# Antibody Fv replacements against a MazG-like protein

The target was a bacterial NTP pyrophosphohydrolase MazG-like domain-containing protein.

Target sequence, possibly a single domain: MDFQTIVTKAVGIRNKYSELEKKKYGKEWTKEQVMEGFVGDVGDLMKLVMSKSGIRNIDNVDEKLAHELSDCFWCVIVLAQKYGVNLEEAFMKSMEELEKRIAVETTA

Starting Fv, numbered sequentially along each chain: VH: QVQLQQSGTELVMPGASVKMSCKASGYTFAHDPSHWVKQRPGQGLEWIGSIIIGDGEASHNEKFKGKATLTVDESSSTAYMQLSSLTSEDSAVYFCSRERPPKDAMEYWGQGTSVTVSS VL: DIVLTQSPAILSVSPGERVSFSCRASQNVDNLLHWYQQRTNESPRLIIKYVSRSESGIPSRFSGSGSGTDFTLSINSVESEDIADYYCQQAYELPETFGGGTKLELK

Co-folded model of the target and the binder:
Amino acid sequence: MDFQTIVTKAVGIRNKYSELEKKKYGKEWTKEQVMEGFVGDVGDLMKLVMSKSGIRNIDNVDEKLAHELSDCFWCVIVLAQKYGVNLEEAFMKSMEELEKRIAVETTA
Amino acid sequence: QVQLQQSGTELVMPGASVKMSCKASGYTFAHDPSHWVKQRPGQGLEWIGSIIIGDGEASHNEKFKGKATLTVDESSSTAYMQLSSLTSEDSAVYFCSRERPPKDAMEYWGQGTSVTVSS
Amino acid sequence: DIVLTQSPAILSVSPGERVSFSCRASQNVDNLLHWYQQRTNESPRLIIKYVSRSESGIPSRFSGSGSGTDFTLSINSVESEDIADYYCQQAYELPETFGGGTKLELK
């Protein structure tokens, strides 16, 4: 499965939610509201990470962790789309820059 | 984490109005829908309506149009519900709740406000 | 309005038994079906959202299933702390509606 297929599926789900939001509230979520949801998802992820380290006791932690990581991933993809960012391209460029920096520091 | 604190118990006379509040604290967002739910003693849950804190857009259950008026104060993250023309049928516990759309249901609930309409 | 019919009205069971709560919608609600637990004199508590997704902190013995119009909440081994009323709720269209509830009690 290539990354564009993942993006297409993620955006499709966002579009379904937008239709429900219009039906219920008369308008869809803004990109700022999507970001607010993402912050909430990150908080939930933190609780699950703390459970894995033994700080909290949460049943089914592995399944819940997988779901929450997936939700966070979805949020990042949706935000990138809403801000006109080609996420795959930006990611690959960032990784190439980091590789170059690491190589310079290793040869020093 | 959101915590919802509702205003205290109300004992009121028939025909009067009452206005109750639901104040959110913790990590709150202006666009979270705030819901109001009625529960008569020994009965189930009944959705009254919802309002968006950040813009004041309200949706009501048709059954409660004219009975319940929903408002907000965005600066204090407080939702309000006013019940008018009270009768014994309005004696109930009223809960507020918040969701974070689009993925969350009513995740956060207040402790409830008990309204008793005297005979 | 979408009517949610919960059955049975009361479930009486012994500790350790498996129980199932039924919720039937009068029309398709997709996966926008949520379950709440309410213990005596407490506020409702969200336990399962979107049919089958349990909240953090909810014991693994709780699970949800179903689609479209027929939904089930299950507890695979009932414990005394599970004694409560259980409600399904649809968020597919306005007005949002709850089922009439099912009371879980111990024999």
């Amino acid at each position: 499965m290539d990354f564009q297929t993942i993006v297409t599926k993620a955006v499709g789900i966002r579009n379904k939610y937008s239709e429900l939001e219009k039906k219920k509230y008369g308008k869809e979520w803004t990109k700022e509201q999507v970001m607010e949801g993402f912050v909430g998802d990150v908080g939930d992820l933190m609780k699950l990470v703390m459970s894995k380290s033994g700080i909290r006791n949460i049943d089914n932690v592995d399944e819940k962790l997988a779901h929450e990581l997936s939700d966070c991933f979805w949020c990042v993809i949706v935000l990138a789309q809403k801000y006109g960012v080609n996420l795959e391209e930006a990611f690959m460029k960032s990784m190439e820059e980091l590789e170059k920096r690491i190589a310079v520091e290793t040869t020093a | 984490q959101v915590q919802l604190q509702q205003s205290g118990t109300e004992l009121v006379m028939p025909g009067a109005s009452v206005k109750m509040s639901c104040k959110a604290s913790g990590y709150t967002f202006a666009h979270d829908p705030s819901h109001w739910v009625k529960q008569r003693p020994g009965q189930g849950l009944e959705w009254i309506g919802s309002i968006i804190i950040g813009d004041g857009e309200a949706s009501h259950n048709e059954k409660f149009k004219g009975k319940a008026t929903l408002t907000v104060d965005e600066s204090s993250s407080t939702a309000y519900m006013q019940l008018s023309s009270l009768t014994s049928e309005d004696s109930a516990v009223y809960f507020c709740s918040r969701e974070r759309p689009p993925k969350d249901a009513m995740e956060y609930w207040g402790q409830g406000t008990s309204v008793t309409v005297s005979s | 309005d979408i009517v949610l019919t919960q059955s049975p009205a009361i479930l009486s069971v012994s500790p350790g038994e498996r129980v199932s709560f039924s919720c039937r919608a009068s029309q398709n609600v997709d996966n926008l079906l949520h379950w709440y637990q309410q213990r005596t004199n407490e506020s409702p508590r969200l336990i399962i959202k979107y049919v089958s997704r349990s909240e953090s902190g909810i014991p693994s013995r709780f699970s949800g299933s179903g689609s479209g119009t027929d939904f089930t909440l299950s507890i695979n081994s009932v414990e005394s702390e599970d004694i409560a009323d259980y409600y399904c709720q649809q968020a597919y269209e306005l007005p949002e509606t709850f089922g009439g509830g099912t009371k879980l009690e111990l024999k």

All structures and effects on binding described here were computed, not measured.

## 1. Heavy-chain Pro102

With methionine in place of heavy-chain Pro102, the modelled interface improved, and this mutant became the reference. The starting Fv could not be placed reliably on the target, but now Met102, in CDR-H3, lay against target Trp29, Val34 and Trp74. A long, flexible, nonpolar side chain suits such a cluster and probably gave the loop an anchor.

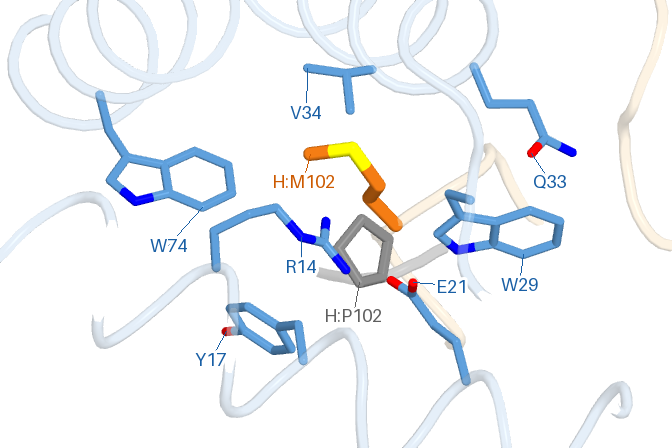
Methionine (orange) in place of heavy-chain Pro102 (gray), with target residues in blue, including Trp29, Val34 and Trp74. These views use one predicted model apiece and draw its polar contacts as dashes; some don't hold up in repeat predictions, and the text doesn't count them.

## 2. Heavy-chain Ser59

Alanine in place of heavy-chain Ser59 was computed to be neutral and was not kept. The serine had only grazed target Lys24, and alanine made no lasting contact, so there was apparently little to lose. Heavy-chain Pro101 gained packing against target Trp29 without evident benefit.

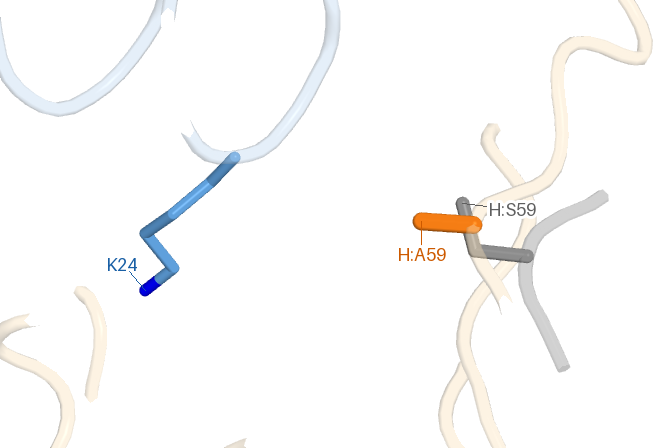
Alanine in place of heavy-chain Ser59, with target Lys24.

## 3. Light-chain Leu32

Aspartate in place of light-chain Leu32 made the modelled interface deteriorate sharply, and the reference stood. The CDR-L1 leucine had rested against target Leu20, whereas the mutant had no well-defined placement. Burying a carboxylate beside a hydrocarbon side chain is costly, which may explain the loss.

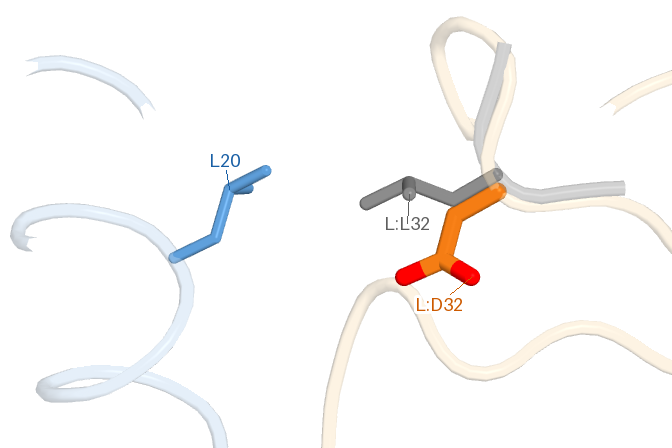
Aspartate in place of light-chain Leu32, with target Leu20.

## 4. Light-chain Leu94 and Glu96

Tyrosine in place of light-chain Leu94, with isoleucine in place of light-chain Glu96, was computed to be strongly unfavorable. Both original CDR-L3 residues had held target Lys24, the leucine by packing and the glutamate by a salt bridge. The mutant lost its reliable orientation and was dropped. The missing charge, the added bulk or both could have been responsible.

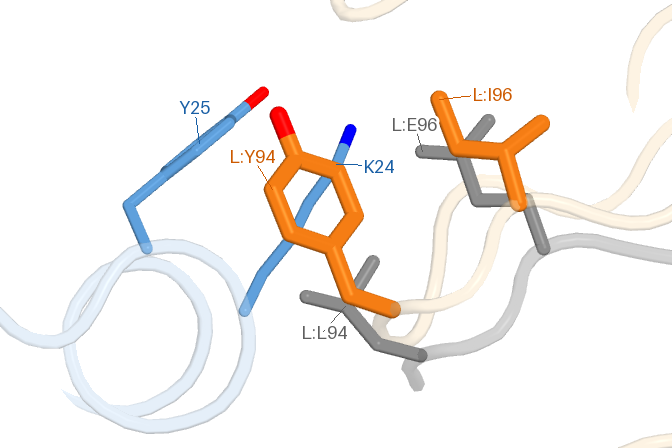
Tyrosine and isoleucine in place of light-chain Leu94 and Glu96, with target Lys24 and Tyr25.

## 5. Heavy-chain Pro33

Lysine in place of heavy-chain Pro33 improved the modelled interface greatly and was carried forward. Proline's packing against target Tyr25 and Trp29 gave way to a hydrogen bond with Tyr25. Elsewhere, heavy-chain Phe29 met target Gly40, and backbone-mediated hydrogen bonds joined heavy-chain His31 to target Glu36 and heavy-chain Lys103 to target Gly37.

Heavy-chain Glu107 also escaped the like charge of target Asp44, although heavy-chain Asp55 lost its salt bridge to target Lys27 and heavy-chain Glu99 its hydrogen bond to target Tyr25. Such widespread changes suggest that removing proline let CDR-H1 reseat, which may have mattered more than the lysine itself.

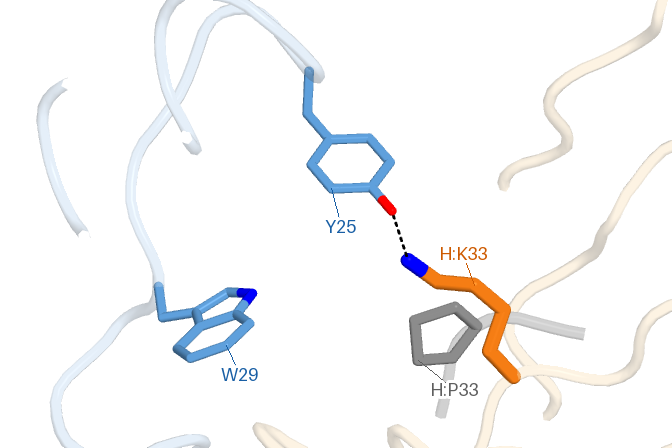
Lysine in place of heavy-chain Pro33, with target Tyr25 and Trp29.

## 6. Heavy-chain Tyr27, Glu57 and Asp104

The heavy chain received valine in place of Tyr27, lysine in place of Glu57 and threonine in place of Asp104. The set was computed to be unfavorable and was discarded. Valine lost the tyrosine's contact with target Val39, Lys57 turned a salt bridge with target Lys27 into a meeting of positive charges, and Thr104 only brushed target Trp29. Heavy-chain Arg100 also let go of target Gly40 and Asp44. The charge reversal is a plausible cause, though it was never tested alone.

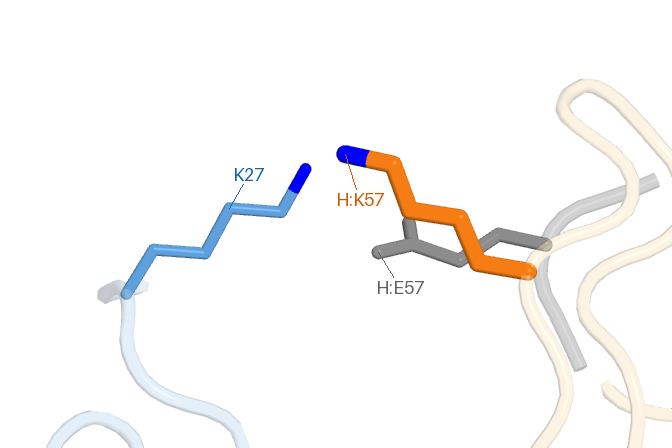
Lysine in place of heavy-chain Glu57, with target Lys27.

## 7. Heavy-chain His31 and Arg100, light-chain Tyr92

With glutamine in place of heavy-chain His31, leucine in place of heavy-chain Arg100 and aspartate in place of light-chain Tyr92, the modelled interface deteriorated severely. His31 had lain against target Gln33 and Glu36, hydrogen-bonding to the latter. Arg100 had bonded to the backbone of target Gly40 and paired with target Asp44, while Tyr92 had covered target Leu20. No dependable complex emerged, probably because so much was disturbed at once, and the reference was retained.

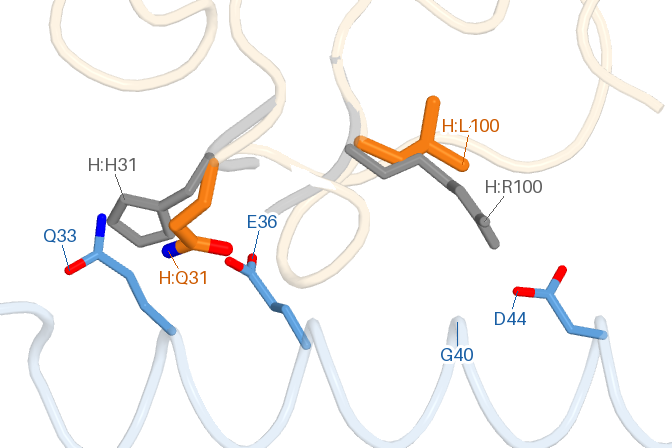
Glutamine and leucine in place of heavy-chain His31 and Arg100, overlaid on the reference pose, with target Gln33, Glu36, Gly40 and Asp44.

## 8. Light-chain Arg53, Tyr92 and Glu96

This mutant's light chain carried histidine in place of Arg53, aspartate in place of Tyr92 and tyrosine in place of Glu96. It was computed to be unfavorable and went no further. Position 53 traded a salt bridge with target Asp71 for packing against target His67, and position 92 traded packing against target Leu20 for a salt bridge with target Lys23.

Tyr96 hydrogen-bonded to target Lys24 and Tyr25, while heavy-chain Asp104 took over the salt bridge to that lysine. Heavy-chain Lys103 lost its bond to target Gly37. The new contacts apparently did not repay the old.

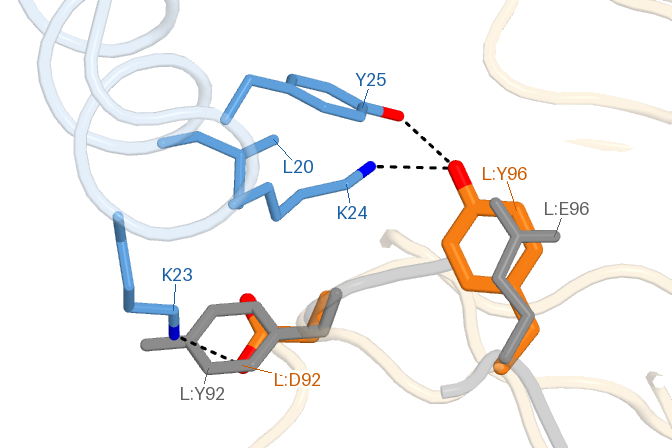
Tyrosine and aspartate in place of light-chain Glu96 and Tyr92, with target Leu20, Lys23, Lys24 and Tyr25.

## 9. Heavy-chain Lys33 and Gly54

Isoleucine in place of heavy-chain Lys33 and lysine in place of heavy-chain Gly54 were together computed to be favorable, giving a new reference. Ile33 gave up the hydrogen bond to target Tyr25 and settled against target Trp29, joined by heavy-chain Ile52. Light-chain Glu96 added packing against target Lys24, while heavy-chain Tyr27 and Met102 drew away from target Val39 and Gln33, respectively. Nonpolar cover for the indole is an attractive explanation, but Lys54, despite having no persistent contact, may have contributed.

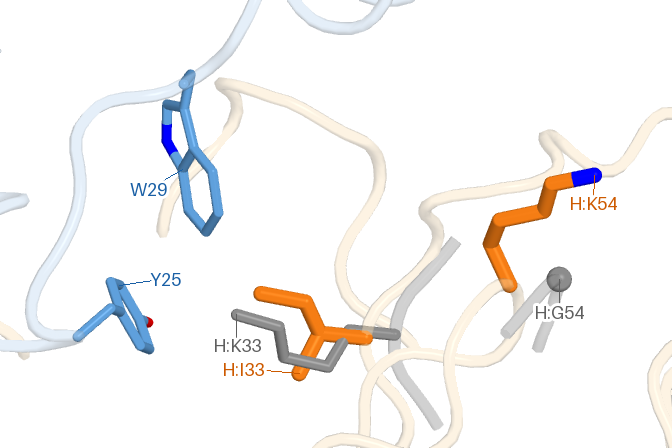
Isoleucine and lysine in place of heavy-chain Lys33 and Gly54, with target Tyr25 and Trp29.

## 10. Heavy-chain Pro101, light-chain Glu93 and Leu94

Glycine in place of heavy-chain Pro101 came with isoleucine in place of light-chain Glu93 and tyrosine in place of light-chain Leu94. The modelled interface deteriorated drastically, leaving no credible arrangement, and none was kept. Pro101 had leaned on target Glu36 and Leu94 on target Lys24, while Glu93 had only skimmed target Lys23 and Lys24. Glycine may have loosened CDR-H3. Tyr94 again accompanied a collapse, but was never examined by itself.

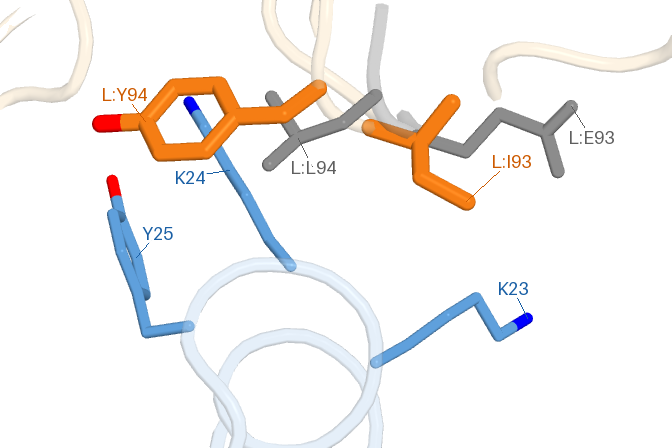
Tyrosine and isoleucine in place of light-chain Leu94 and Glu93, with target Lys23, Lys24 and Tyr25.

## 11. Light-chain Asp30 and Leu94

Asparagine in place of light-chain Asp30, paired with methionine in place of light-chain Leu94, was computed to be unfavorable and was set aside. Methionine preserved contact with target Lys24 and reached target Tyr25, and heavy-chain Tyr27 regained target Val39, so packing does not explain the result. Asp30 had been at the edge of target Lys16, and neutralizing it may have removed a weak attraction.

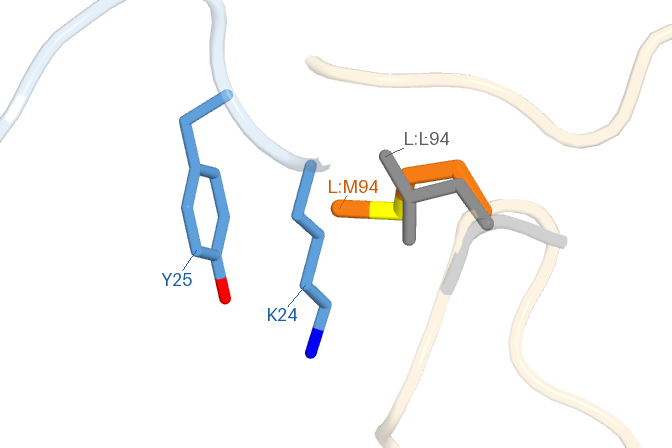
Methionine in place of light-chain Leu94, with target Lys24 and Tyr25.

## 12. Heavy-chain Glu99

Glutamine in place of heavy-chain Glu99 left the modelled interface about level, so the reference did not change. Glutamate had lacked a stable partner on the target, and glutamine scarcely reached target Tyr25. Heavy-chain Met102 recovered target Gln33 and light-chain Ser54 hydrogen-bonded to target Lys64, gains perhaps offset by the lost bond from heavy-chain Lys103 to target Gly37.

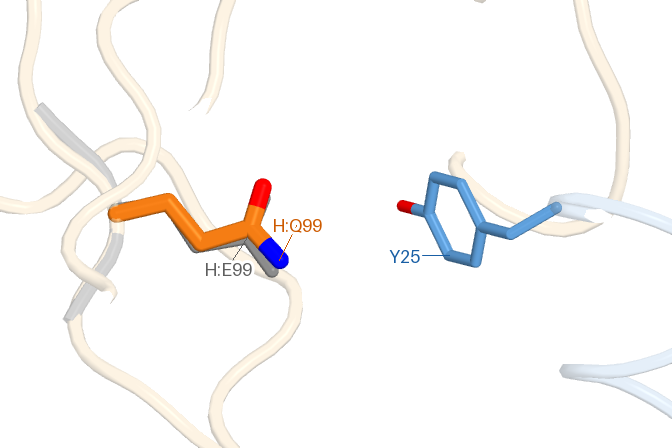
Glutamine in place of heavy-chain Glu99, with target Tyr25.

## 13. Heavy-chain Pro101 and Lys103, light-chain Tyr92

Tryptophan in place of heavy-chain Pro101, threonine in place of heavy-chain Lys103 and phenylalanine in place of light-chain Tyr92 were computed to be highly unfavorable together. The mutant could not be positioned with confidence and was rejected. Threonine could not reproduce the lysine's salt bridge to target Asp41, and tryptophan added bulk where proline had fitted against target Glu36. Either seems a likelier cause than Phe92, which retained a ring for target Leu20, but the effects were not separated.

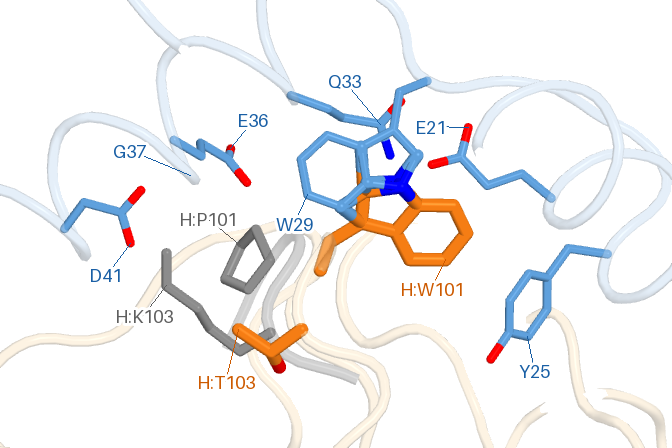
Tryptophan and threonine in place of heavy-chain Pro101 and Lys103, with target residues including Glu36, Gly37 and Asp41.

## 14. Light-chain Asp30 and Ser54

With asparagine in place of light-chain Asp30 and arginine in place of light-chain Ser54, the modelled interface deteriorated, and neither was retained. Serine had lightly touched target Lys64, whereas arginine set a like charge beside it. Light-chain Glu55 lost its backbone hydrogen bond to that lysine, light-chain Arg53 its salt bridge to target Asp71, and heavy-chain Ile52 its contact with target Trp29. Repulsion may have displaced CDR-L2, although Asn30, shared with mutant 11, could also have contributed.

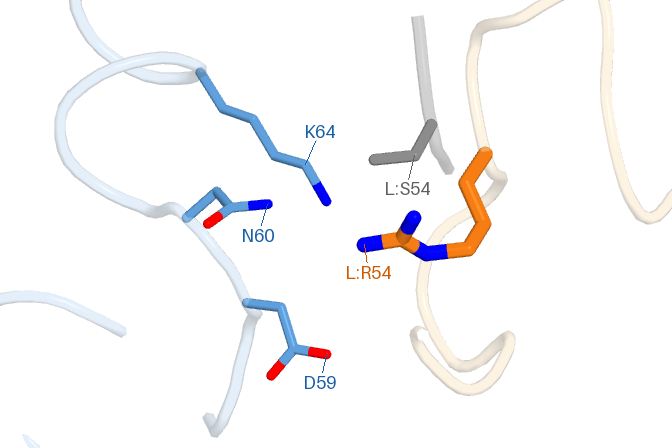
Arginine in place of light-chain Ser54, with target Asp59, Asn60 and Lys64.

## 15. Heavy-chain Glu99 and Asp104, light-chain Asn31

This mutant had glutamine in place of heavy-chain Glu99, threonine in place of heavy-chain Asp104 and aspartate in place of light-chain Asn31. The modelled interface improved, and all three entered the reference. None of these positions touched the target consistently before or after, so direct contacts offer no explanation.

Nearby, heavy-chain Arg100 and Met102 gained packing against target Gly40 and Gln33, respectively, while heavy-chain Lys103 lost its bond to target Gly37. A less acidic CDR-H3 may suit the acidic helix opposite, though Gln99 alone had been neutral.

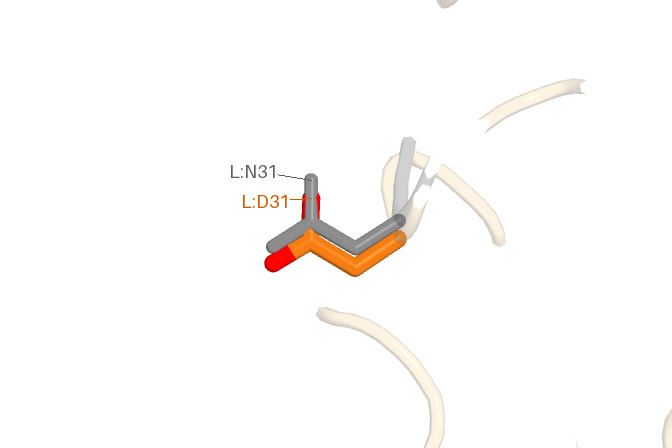
Aspartate in place of light-chain Asn31, with no target residue near enough to show.

## 16. Light-chain Leu94

Phenylalanine in place of light-chain Leu94 made no appreciable difference to the modelled interface, and leucine stayed. The ring maintained contact with target Lys24 and extended to target Tyr25, which heavy-chain Ile33 now also met. An aromatic side chain was thus tolerated here, but the extra packing brought no evident reward.

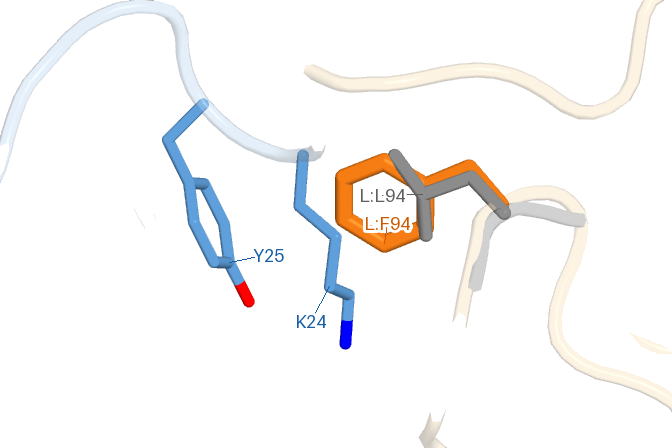
Phenylalanine in place of light-chain Leu94, with target Lys24 and Tyr25.

## 17. Heavy-chain Ile33 and Met102

Tyrosine in place of heavy-chain Ile33, with glycine in place of heavy-chain Met102, was computed to be unfavorable and was not adopted. Tyr33 lay against target Tyr25 and hydrogen-bonded to target Trp29. Glycine, however, kept only glancing contacts where methionine had nestled among target Trp29, Gln33, Val34, Gly37 and Trp74. Heavy-chain His31, Ile52 and Asp55 also lost interactions with target Glu36, Trp29 and Lys27, respectively. The vacated pocket is the likelier cause, without clearing the tyrosine.

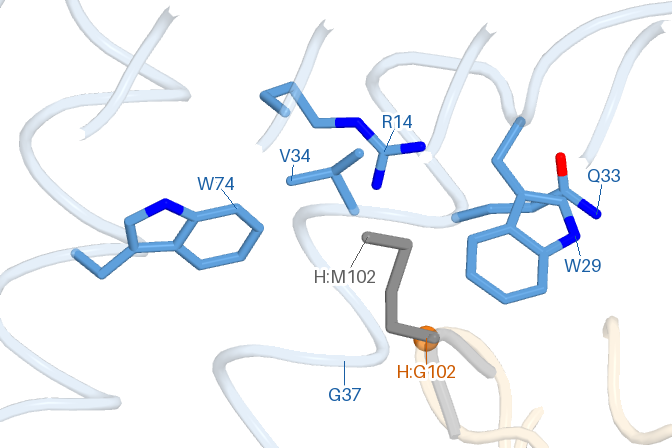
Glycine in place of heavy-chain Met102, with target residues including Trp29, Gln33, Val34 and Trp74.

## 18. Heavy-chain Asp55

Threonine in place of heavy-chain Asp55 was computed to be roughly neutral, and the reference remained. The aspartate had by now regained its salt bridge to target Lys27, and threonine offered no sustained contact instead. That bridge appeared dispensable, perhaps because heavy-chain Glu57 paired with the same lysine.

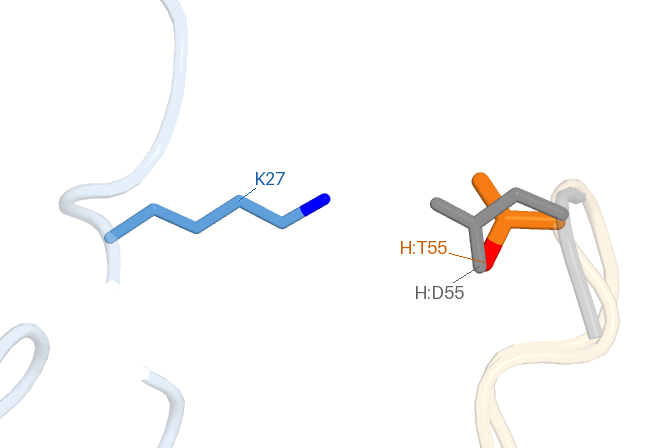
Threonine in place of heavy-chain Asp55, with target Lys27.

## The final design and what the predictions favor

Mutant 15 was the best overall, with a confidently modelled interface that had improved greatly over the start. It carried heavy-chain Ile33, Lys54, Gln99, Met102 and Thr104, and light-chain Asp31.

Final sequence: VH: QVQLQQSGTELVMPGASVKMSCKASGYTFAHDISHWVKQRPGQGLEWIGSIIIKDGEASHNEKFKGKATLTVDESSSTAYMQLSSLTSEDSAVYFCSRQRPMKTAMEYWGQGTSVTVSS VL: DIVLTQSPAILSVSPGERVSFSCRASQNVDDLLHWYQQRTNESPRLIIKYVSRSESGIPSRFSGSGSGTDFTLSINSVESEDIADYYCQQAYELPETFGGGTKLELK

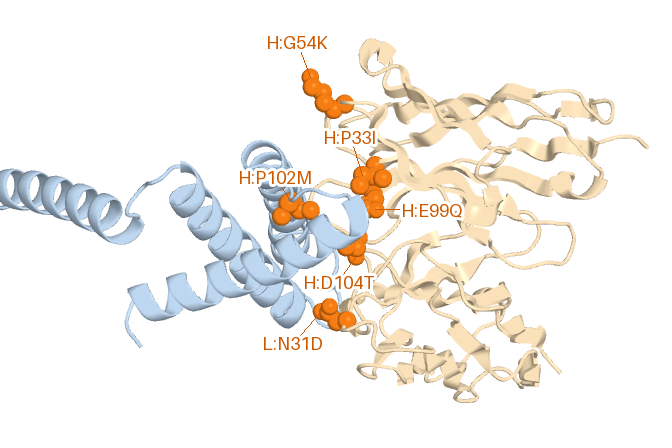
The final complex, with the target pale blue, the Fv pale orange and side chains that differ from the start as orange spheres.

The predictions favor a nonpolar core around target Trp29, with methionine at heavy-chain 102 reaching target Val34 and Trp74, and isoleucines at heavy-chain 33 and 52 alongside. On the adjacent acidic helix, they favor keeping heavy-chain Phe29, His31 and Pro101 against target Glu36, and the basic heavy-chain Arg100 and Lys103 opposite target Asp44 and Asp41.

Around the target's lysines, they favor acidic or small polar partners: heavy-chain Glu57 for Lys27, light-chain Glu96 for Lys24 and light-chain Ser54 for Lys64. Light-chain Arg53 complements target Asp71, light-chain Tyr92 covers target Leu20, and either leucine or phenylalanine at light-chain 94 suits target Lys24.

The predictions argue against proline at heavy-chain 33 or 102 and aspartate at light-chain 32. Less firmly, since the evidence came from combined replacements, they disfavor positive charges beside target Lys27 or Lys64, neutralizing light-chain Asp30, and disturbing the final heavy-chain residues 100 to 103. Extra contacts around target Tyr25 were not enough by themselves to improve the modelled interface.